Researcher: The target is rubredoxin from Syntrophus aciditrophicus: MNPGREGKMEKYKCSVCFYVYDPERGDPKSGIPPGTAFEDLPDNWTCPMCRSAKSKFSPSKPRHFSHPPGS

The starting minibinder is: PPPFAQVIQGPGGNLVIPYAKDGKVFTASVNDGIRQEVDADEVLEYIKKNPPTKEKLEKALKAVKDQIKKVKDPNHLRILKEMQEALEAAIKAL

Computed backbone of the complex, before any changes:
């Protein structure tokens, strides 16, 4: 239950076109509601800007904790 | 800084135009009319490493103009006209 439950989900950036996926906004036009973590996007989801594959995205910061400490 | 634009071609011929307007930097889709403000330093660094060619900018400008003829949505049209202006300025600067 608590892995990744710090209340903030990571933003991810398309390495192709600079589009930022913001989990708090989702991608409603593709059927992805607000509150959807990037990790929960379907494997066949594509960038709404350039249509590149999900694999072209990386965290918007150089590093992030995947473990959900109470920090 | 001067107006700039670049052209990014995604899969299936989808065109995305990073461009400057009003002191901000955007990336926008030609076909879908989606625009997002993006990190200016990141885009400018990309353009320094990947300078646009005149041919690439002119091809994108034609695609934008063709879309302006087809699009009815006012917001999409506004974004296309912004891209057109940025592309024209970038071509002139080469």
């Amino acid at each position: 239950m608590n892995p990744g439950r710090e209340g903030k989900m990571e933003k991810y950036k398309c390495s192709v076109c600079f589009y930022v996926y913001d989990p708090e906004r989702g991608d409603p036009k593709s059927g992805i509601p607000p509150g959807t973590a990037f990790e929960d996007l379907p494997d066949n989801w594509t960038c709404p800007m350039c249509r590149s594959a999900k694999s072209k995205f990386s965290p918007s910061k150089p590093r992030h904790f995947s473990h959900p400490p109470g920090s | 800084p001067p107006p700039f634009a670049q052209v990014i071609q995604g899969p299936g011929g989808n065109l995305v135009i990073p461009y400057a307007k009003d002191g901000k930097v955007f990336t926008a889709s030609v076909n879908d009319g989606i625009r997002q403000e993006v990190d200016a330093d990141e885009v400018l660094e990309y353009i320094k490493k990947n300078p646009p060619t005149k041919e690439k900018l002119e091809k994108a400008l034609k695609a934008v103009k063709d879309q302006i003829k087809k699009v009815k949505d006012p917001n999409h049209l506004r974004i296309l006209k912004e891209m057109q202006e940025a592309l024209e300025a970038a071509i002139k600067a080469l």

Every structure and every change in binding discussed here is a computer prediction, with nothing measured at the bench.

How does the binder fare with P11→M and A28→D?

Modeller: It comes out far behind in the prediction. On the first strand, P11 rests against the target's R51 and S52. Methionine keeps R51 and adds a backbone hydrogen bond to C50, but loses S52. Position 28 only grazes the target's M49 either way. Losing proline's rigidity or putting a charge near methionine could each be costly.

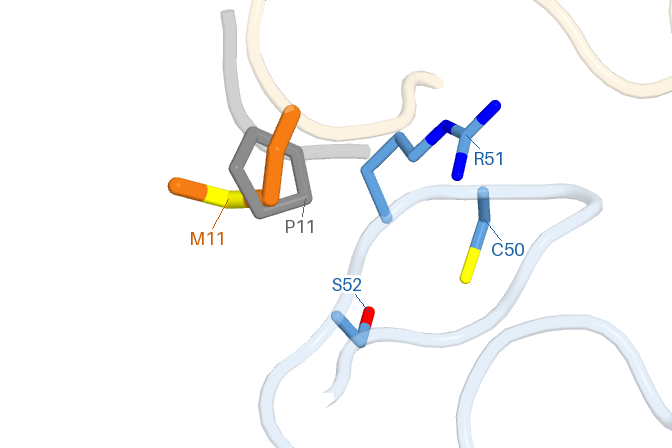
P11→M beside the target's C50, R51 and S52, with the old side chain gray, the new one orange and target residues blue. These views use one predicted model apiece and draw its polar contacts as dashes; some don't hold up in repeat predictions, and the text doesn't count them.

Researcher: What about S29→V with V38→Y?

Modeller: Computed binding drops sharply. Originally S29, on the third strand, touches the target's M49, and V38, in a loop, touches its F18. The candidate has no reliable placement on the target, so crowding by the larger side chains is only a guess.

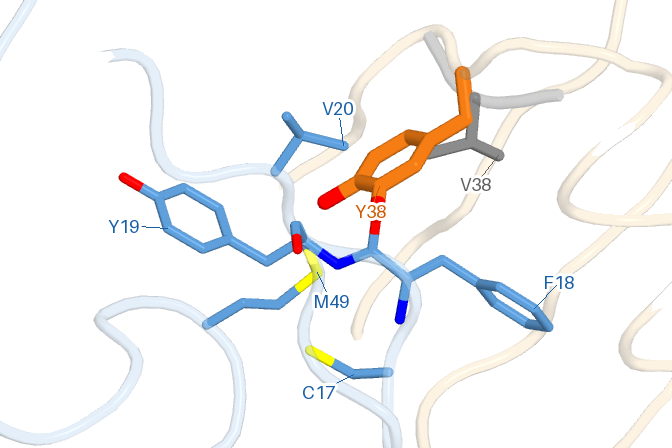
V38→Y near the target's F18, Y19 and V20.

Researcher: And A28→L with D32→L?

Modeller: That falls well behind in the prediction. The binder's loop residue D32 forms a salt bridge with the target's R51, whereas leucine only brushes P48, M49 and R51. L28 stays peripheral, and a new hydrogen bond from the binder's S29 to the M49 backbone doesn't compensate. Position 32 may need a polar group.

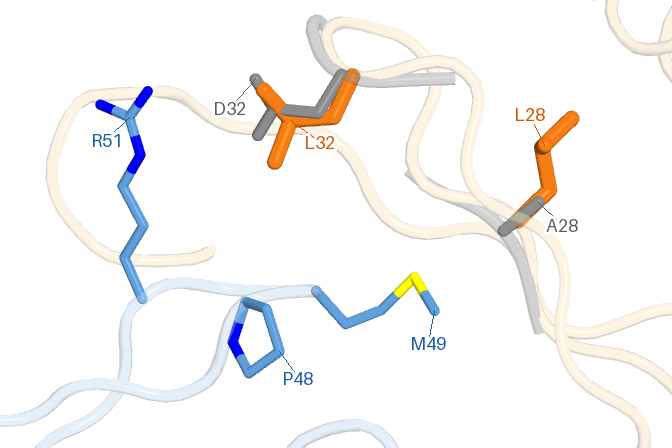
D32→L and A28→L near the target's P48, M49 and R51.

Researcher: What do P18→I and D41→E do?

Modeller: Computed binding goes up, and this becomes the working design. On the binder's second strand, P18 has no lasting target contact, but isoleucine lies against the target's F18, which the binder's I8 now leaves. Isoleucine suits both a strand and an aromatic neighbour. Position 41, in the first helix, stays off the interface, so I18 is the likelier contributor, though it isn't tested alone.

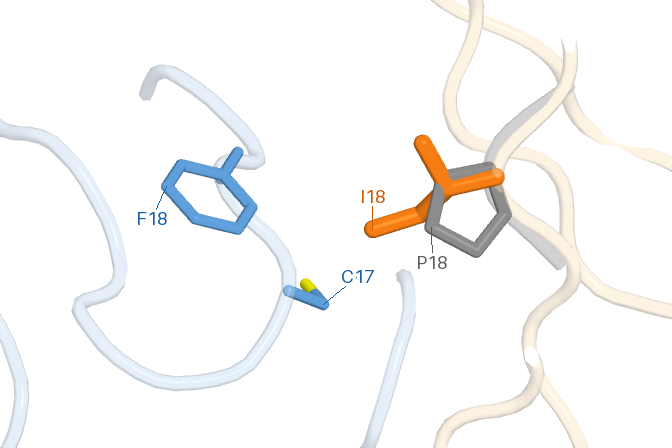
P18→I beside the target's C17 and F18.

Researcher: With those carried forward, what about V7→P and T27→V?

Modeller: The prediction comes out about level, so neither is kept. Position 7 has no regular target contact either way. On the third strand, T27 hydrogen-bonds to the target's C17 backbone and touches M49. Valine, similar in shape, loses the bond but sits against both residues, suggesting that fit can stand in for the hydroxyl.

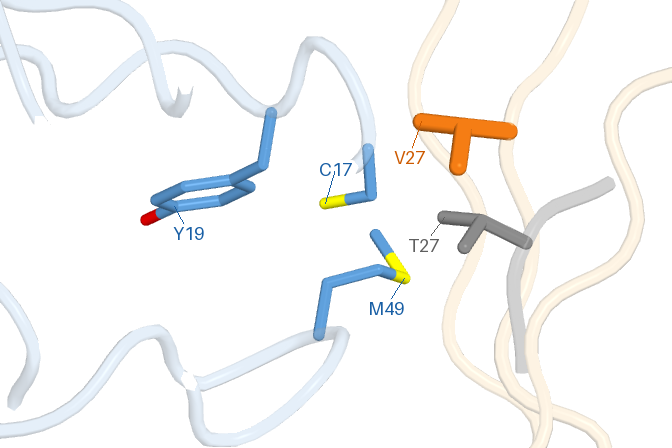
T27→V among the target's C17, Y19 and M49.

Researcher: Suppose the replacements are Q36→G and E42→G.

Modeller: Computed binding goes down. Q36, on the fourth strand, lies along the target's Y19 and V20 and hydrogen-bonds to the V20 backbone. E42, in the first helix, touches the target's F18 and forms a salt bridge with K13. The glycines give up nearly all of this, and added packing by the binder's I8, T27 and S29 apparently cannot cover the loss.

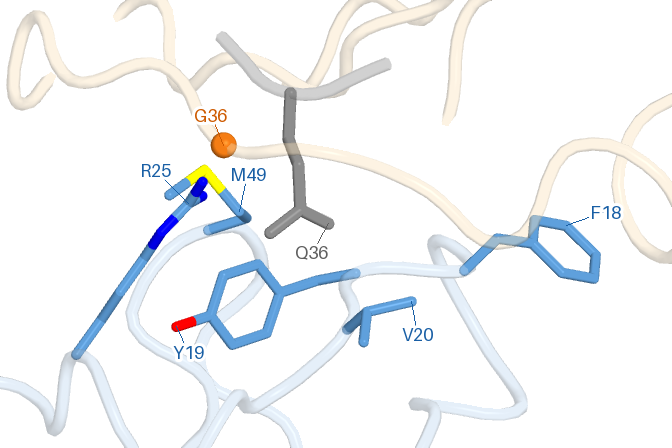
Q36→G near the target's Y19, V20 and M49.

Researcher: How about I18→S, A28→L and V38→L?

Modeller: This candidate lands far behind in the prediction, with no dependable binding arrangement. The binder's I18 and V38 both meet the target's F18, while A28 is marginal. Serine offers that ring little hydrophobic surface and leucine branches differently from valine, but the causes can't be separated.

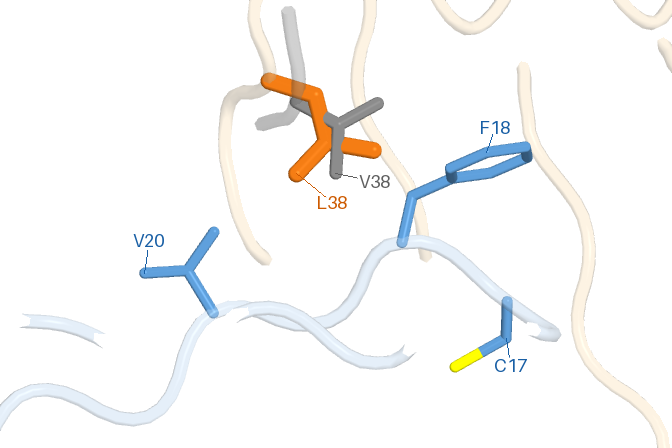
V38→L near the target's C17, F18 and V20.

Researcher: And D39→F with E42→R?

Modeller: There is a large fall in computed binding. Loop position 39 makes no sustained target contact before or after. Arginine loses glutamate's contacts with the target's K13 and F18 and brings a positive charge close to that lysine, so repulsion plausibly contributes.

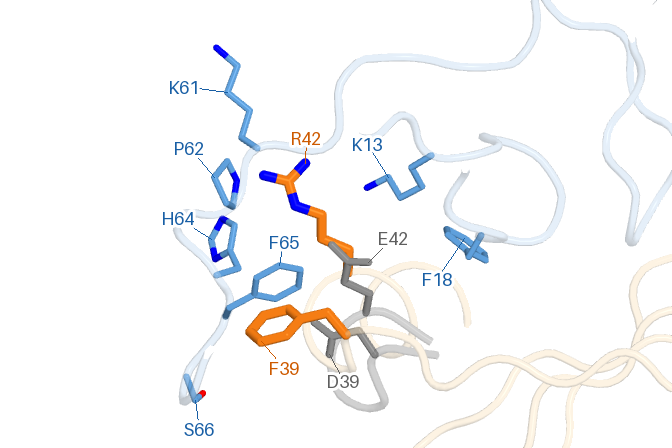
E42→R and D39→F, with target residues including K13 and F18.

Researcher: What happens with P11→L, Q36→W and D39→I?

Modeller: The prediction puts it far behind and finds no convincing complex. It replaces the proline beside the target's R51 and S52 and the glutamine bonded to V20, as well as the noncontacting D39. Tryptophan may fit poorly where a slender amide sits, but no new contacts can be trusted to show it.

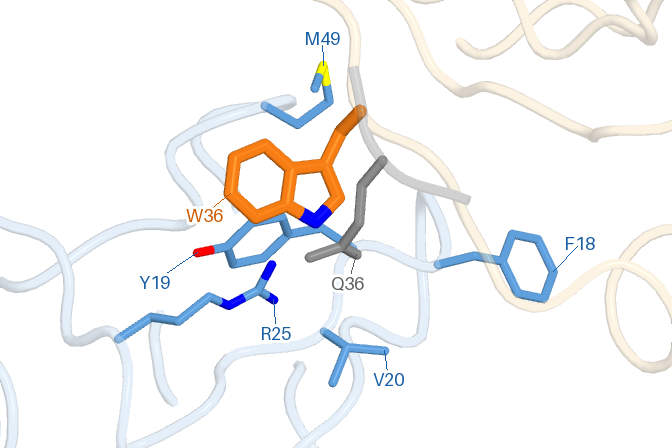
Q36→W near the target's Y19, V20 and R25.

Researcher: Consider I18→F, T27→I and R35→N.

Modeller: Computed binding declines. The binder's new phenylalanine keeps the target's F18 and adds C17. I27 touches the target's C17, Y19 and M49 but lacks threonine's hydrogen bond, while position 35 still only skims M49. The contacts don't explain the decline well. Since valine is tolerated at 27, extra bulk is a likelier issue than the missing bond alone.

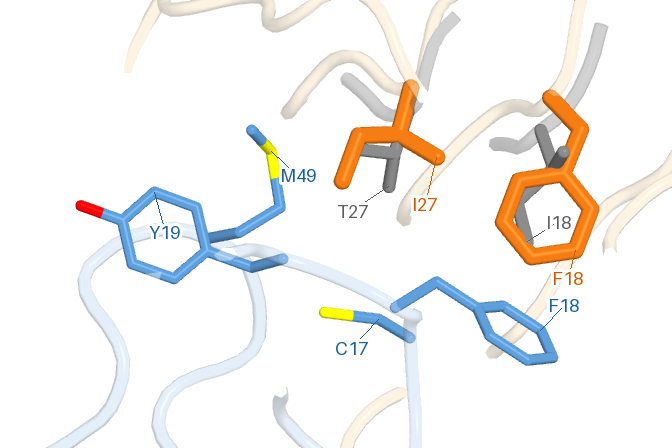
T27→I and I18→F beside the target's C17, F18, Y19 and M49.

Researcher: What about Q36→V and E42→D?

Modeller: It comes out behind in the prediction. D42 retains the salt bridge to the target's K13 and the contact with F18. V36 touches the target's Y19 and M49 but loses V20 and its hydrogen bond, which makes position 36 the stronger suspect.

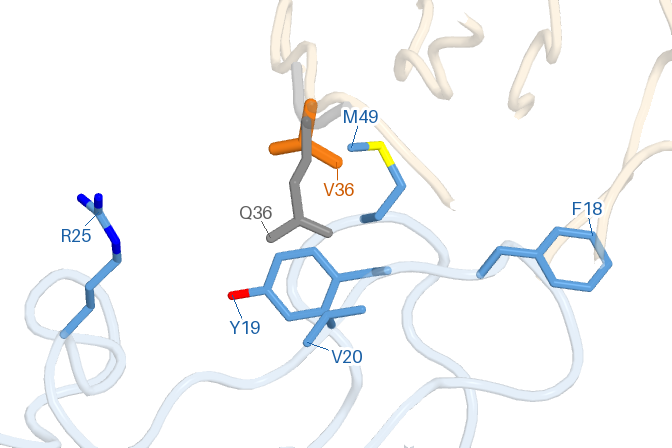
Q36→V near the target's Y19, V20 and M49.

Researcher: And Q36→S with V38→Y?

Modeller: Computed binding goes down steeply, and the binder's position becomes uncertain. Serine is probably too short to reach the target's V20 as glutamine does. Both candidates with Y38 fare this way, hinting that space beside the target's F18 is limited, though each has another replacement.

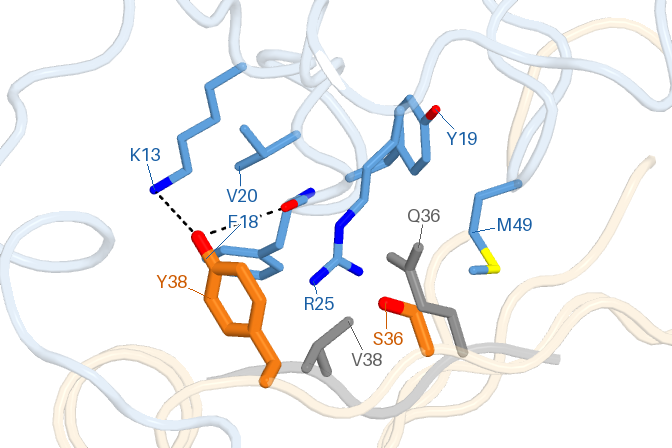
V38→Y and Q36→S near the target's F18, Y19 and V20.

Researcher: How do V16→F and Q36→V fare?

Modeller: They finish far behind in the prediction, without a trustworthy docked structure. On the second strand, the binder's V16 nestles against the target's C17, M49 and C50. The earlier candidate with V36 still docks and loses less, so an oversized ring at 16 may add to the damage.

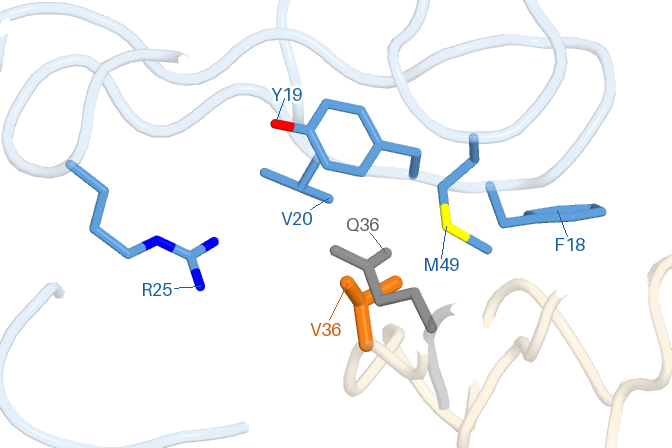
Q36→V with the target's F18, Y19, V20 and M49.

Researcher: What about T27→I with Q36→N?

Modeller: Computed binding is lower. I27 again gains the target's Y19 and loses the hydrogen bond to C17. N36 keeps an amide but touches only the target's M49, leaving Y19 and V20. Glutamine's extra length seems to matter.

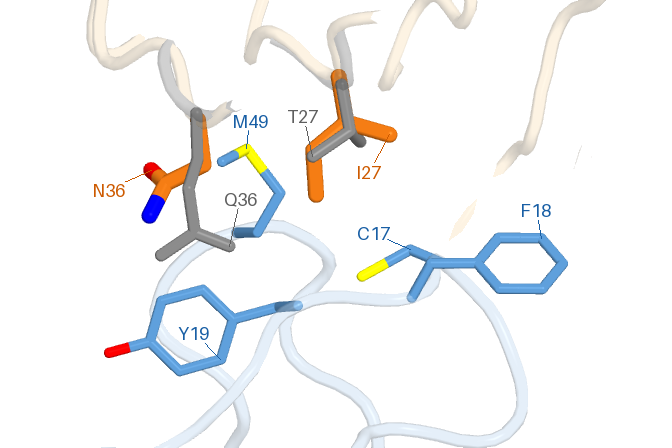
T27→I and Q36→N near the target's C17, Y19 and M49, with the old binder laid onto the new pose.

Researcher: And D32→N, I34→M and E42→W?

Modeller: This comes out ahead in the prediction and becomes the working design. N32 trades the salt bridge with the target's R51 for a hydrogen bond to the P48 backbone. On the fourth strand, M34 keeps isoleucine's contacts with the target's P48 and M49 and also reaches Y19. W42 gives up the salt bridge but still lies against the target's K13 and F18, suitable partners for a broad ring. No single replacement can take the credit, but neither salt bridge appears essential.

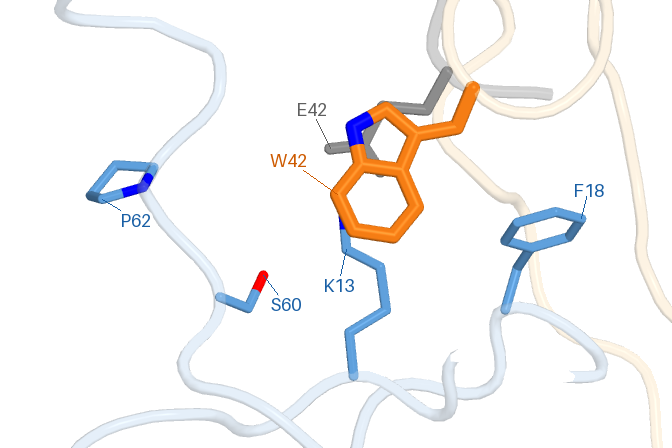
E42→W beside the target's K13 and F18.

Researcher: From there, what do V16→R, N32→I and W42→Y do?

Modeller: Computed binding falls a long way, and no credible complex emerges. Arginine puts a long, charged chain where valine meets the target's C17, M49 and C50. Isoleucine lacks the amide for bonding to P48, and tyrosine offers K13 and F18 a smaller ring. Any of these could be responsible.

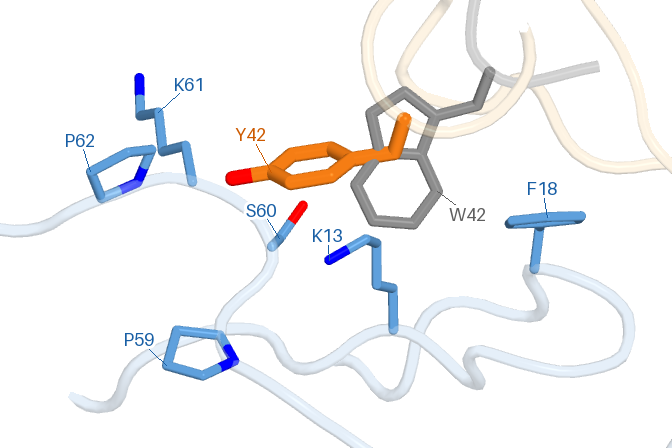
W42→Y near the target's K13 and F18.

Researcher: What about I8→P and S29→G?

Modeller: That ends up well behind in the prediction. On the first strand, P8 keeps isoleucine's contact with the target's V16 and adds C17, while G29 largely lets go of M49. The binder's N14 gains a hydrogen bond to the M49 backbone, but its P11 loses R51 and S52. Proline and glycine both tend to disfavor strands, so the sheet may be distorted.

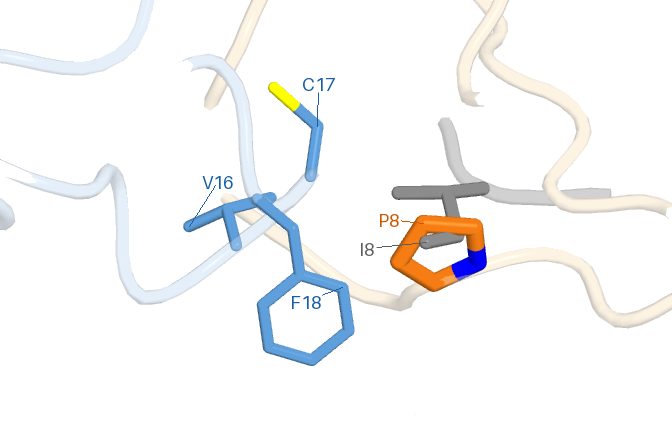
I8→P beside the target's V16, C17 and F18.

Researcher: Which design is best overall?

Modeller: The one carrying P18→I, D32→N, I34→M, D41→E and E42→W. It comes out far ahead of the start in the prediction, with a confidently modelled interface.

Its sequence is: PPPFAQVIQGPGGNLVIIYAKDGKVFTASVNNGMRQEVDAEWVLEYIKKNPPTKEKLEKALKAVKDQIKKVKDPNHLRILKEMQEALEAAIKAL

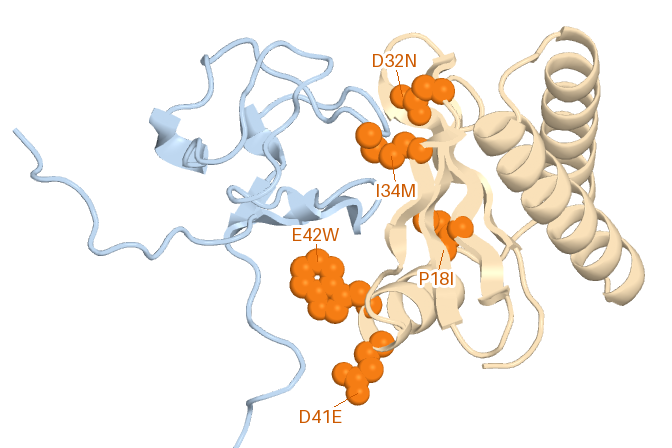
The whole final complex, with the target pale blue, the binder pale orange and side chains that differ from the start as orange spheres.

Researcher: What does this target want from a binder?

Modeller: The predictions favor hydrophobic cover around the target's F18 and M49, edged with hydrogen bonds to its backbone. The binder's I18, V38, W42 and Y46 surround F18, with W42 also against K13. Its compact V16, T27 and S29 and flexible M34 meet M49, while I8, P11 and N14 cover the target's V16 and C50 to S52.

For polar contacts, they favor glutamine at binder position 36, long enough to reach V20, and asparagine at 32 for P48. Threonine at 27 bonds to C17, although valine seems tolerated.

They argue against larger side chains at binder positions 16, 27 and 38, hydrophobic ones at 32, positive charge facing the target's K13, replacing P11 or Q36, and proline or glycine at contacting strand positions. Because replacements come in groups, these preferences remain inferences.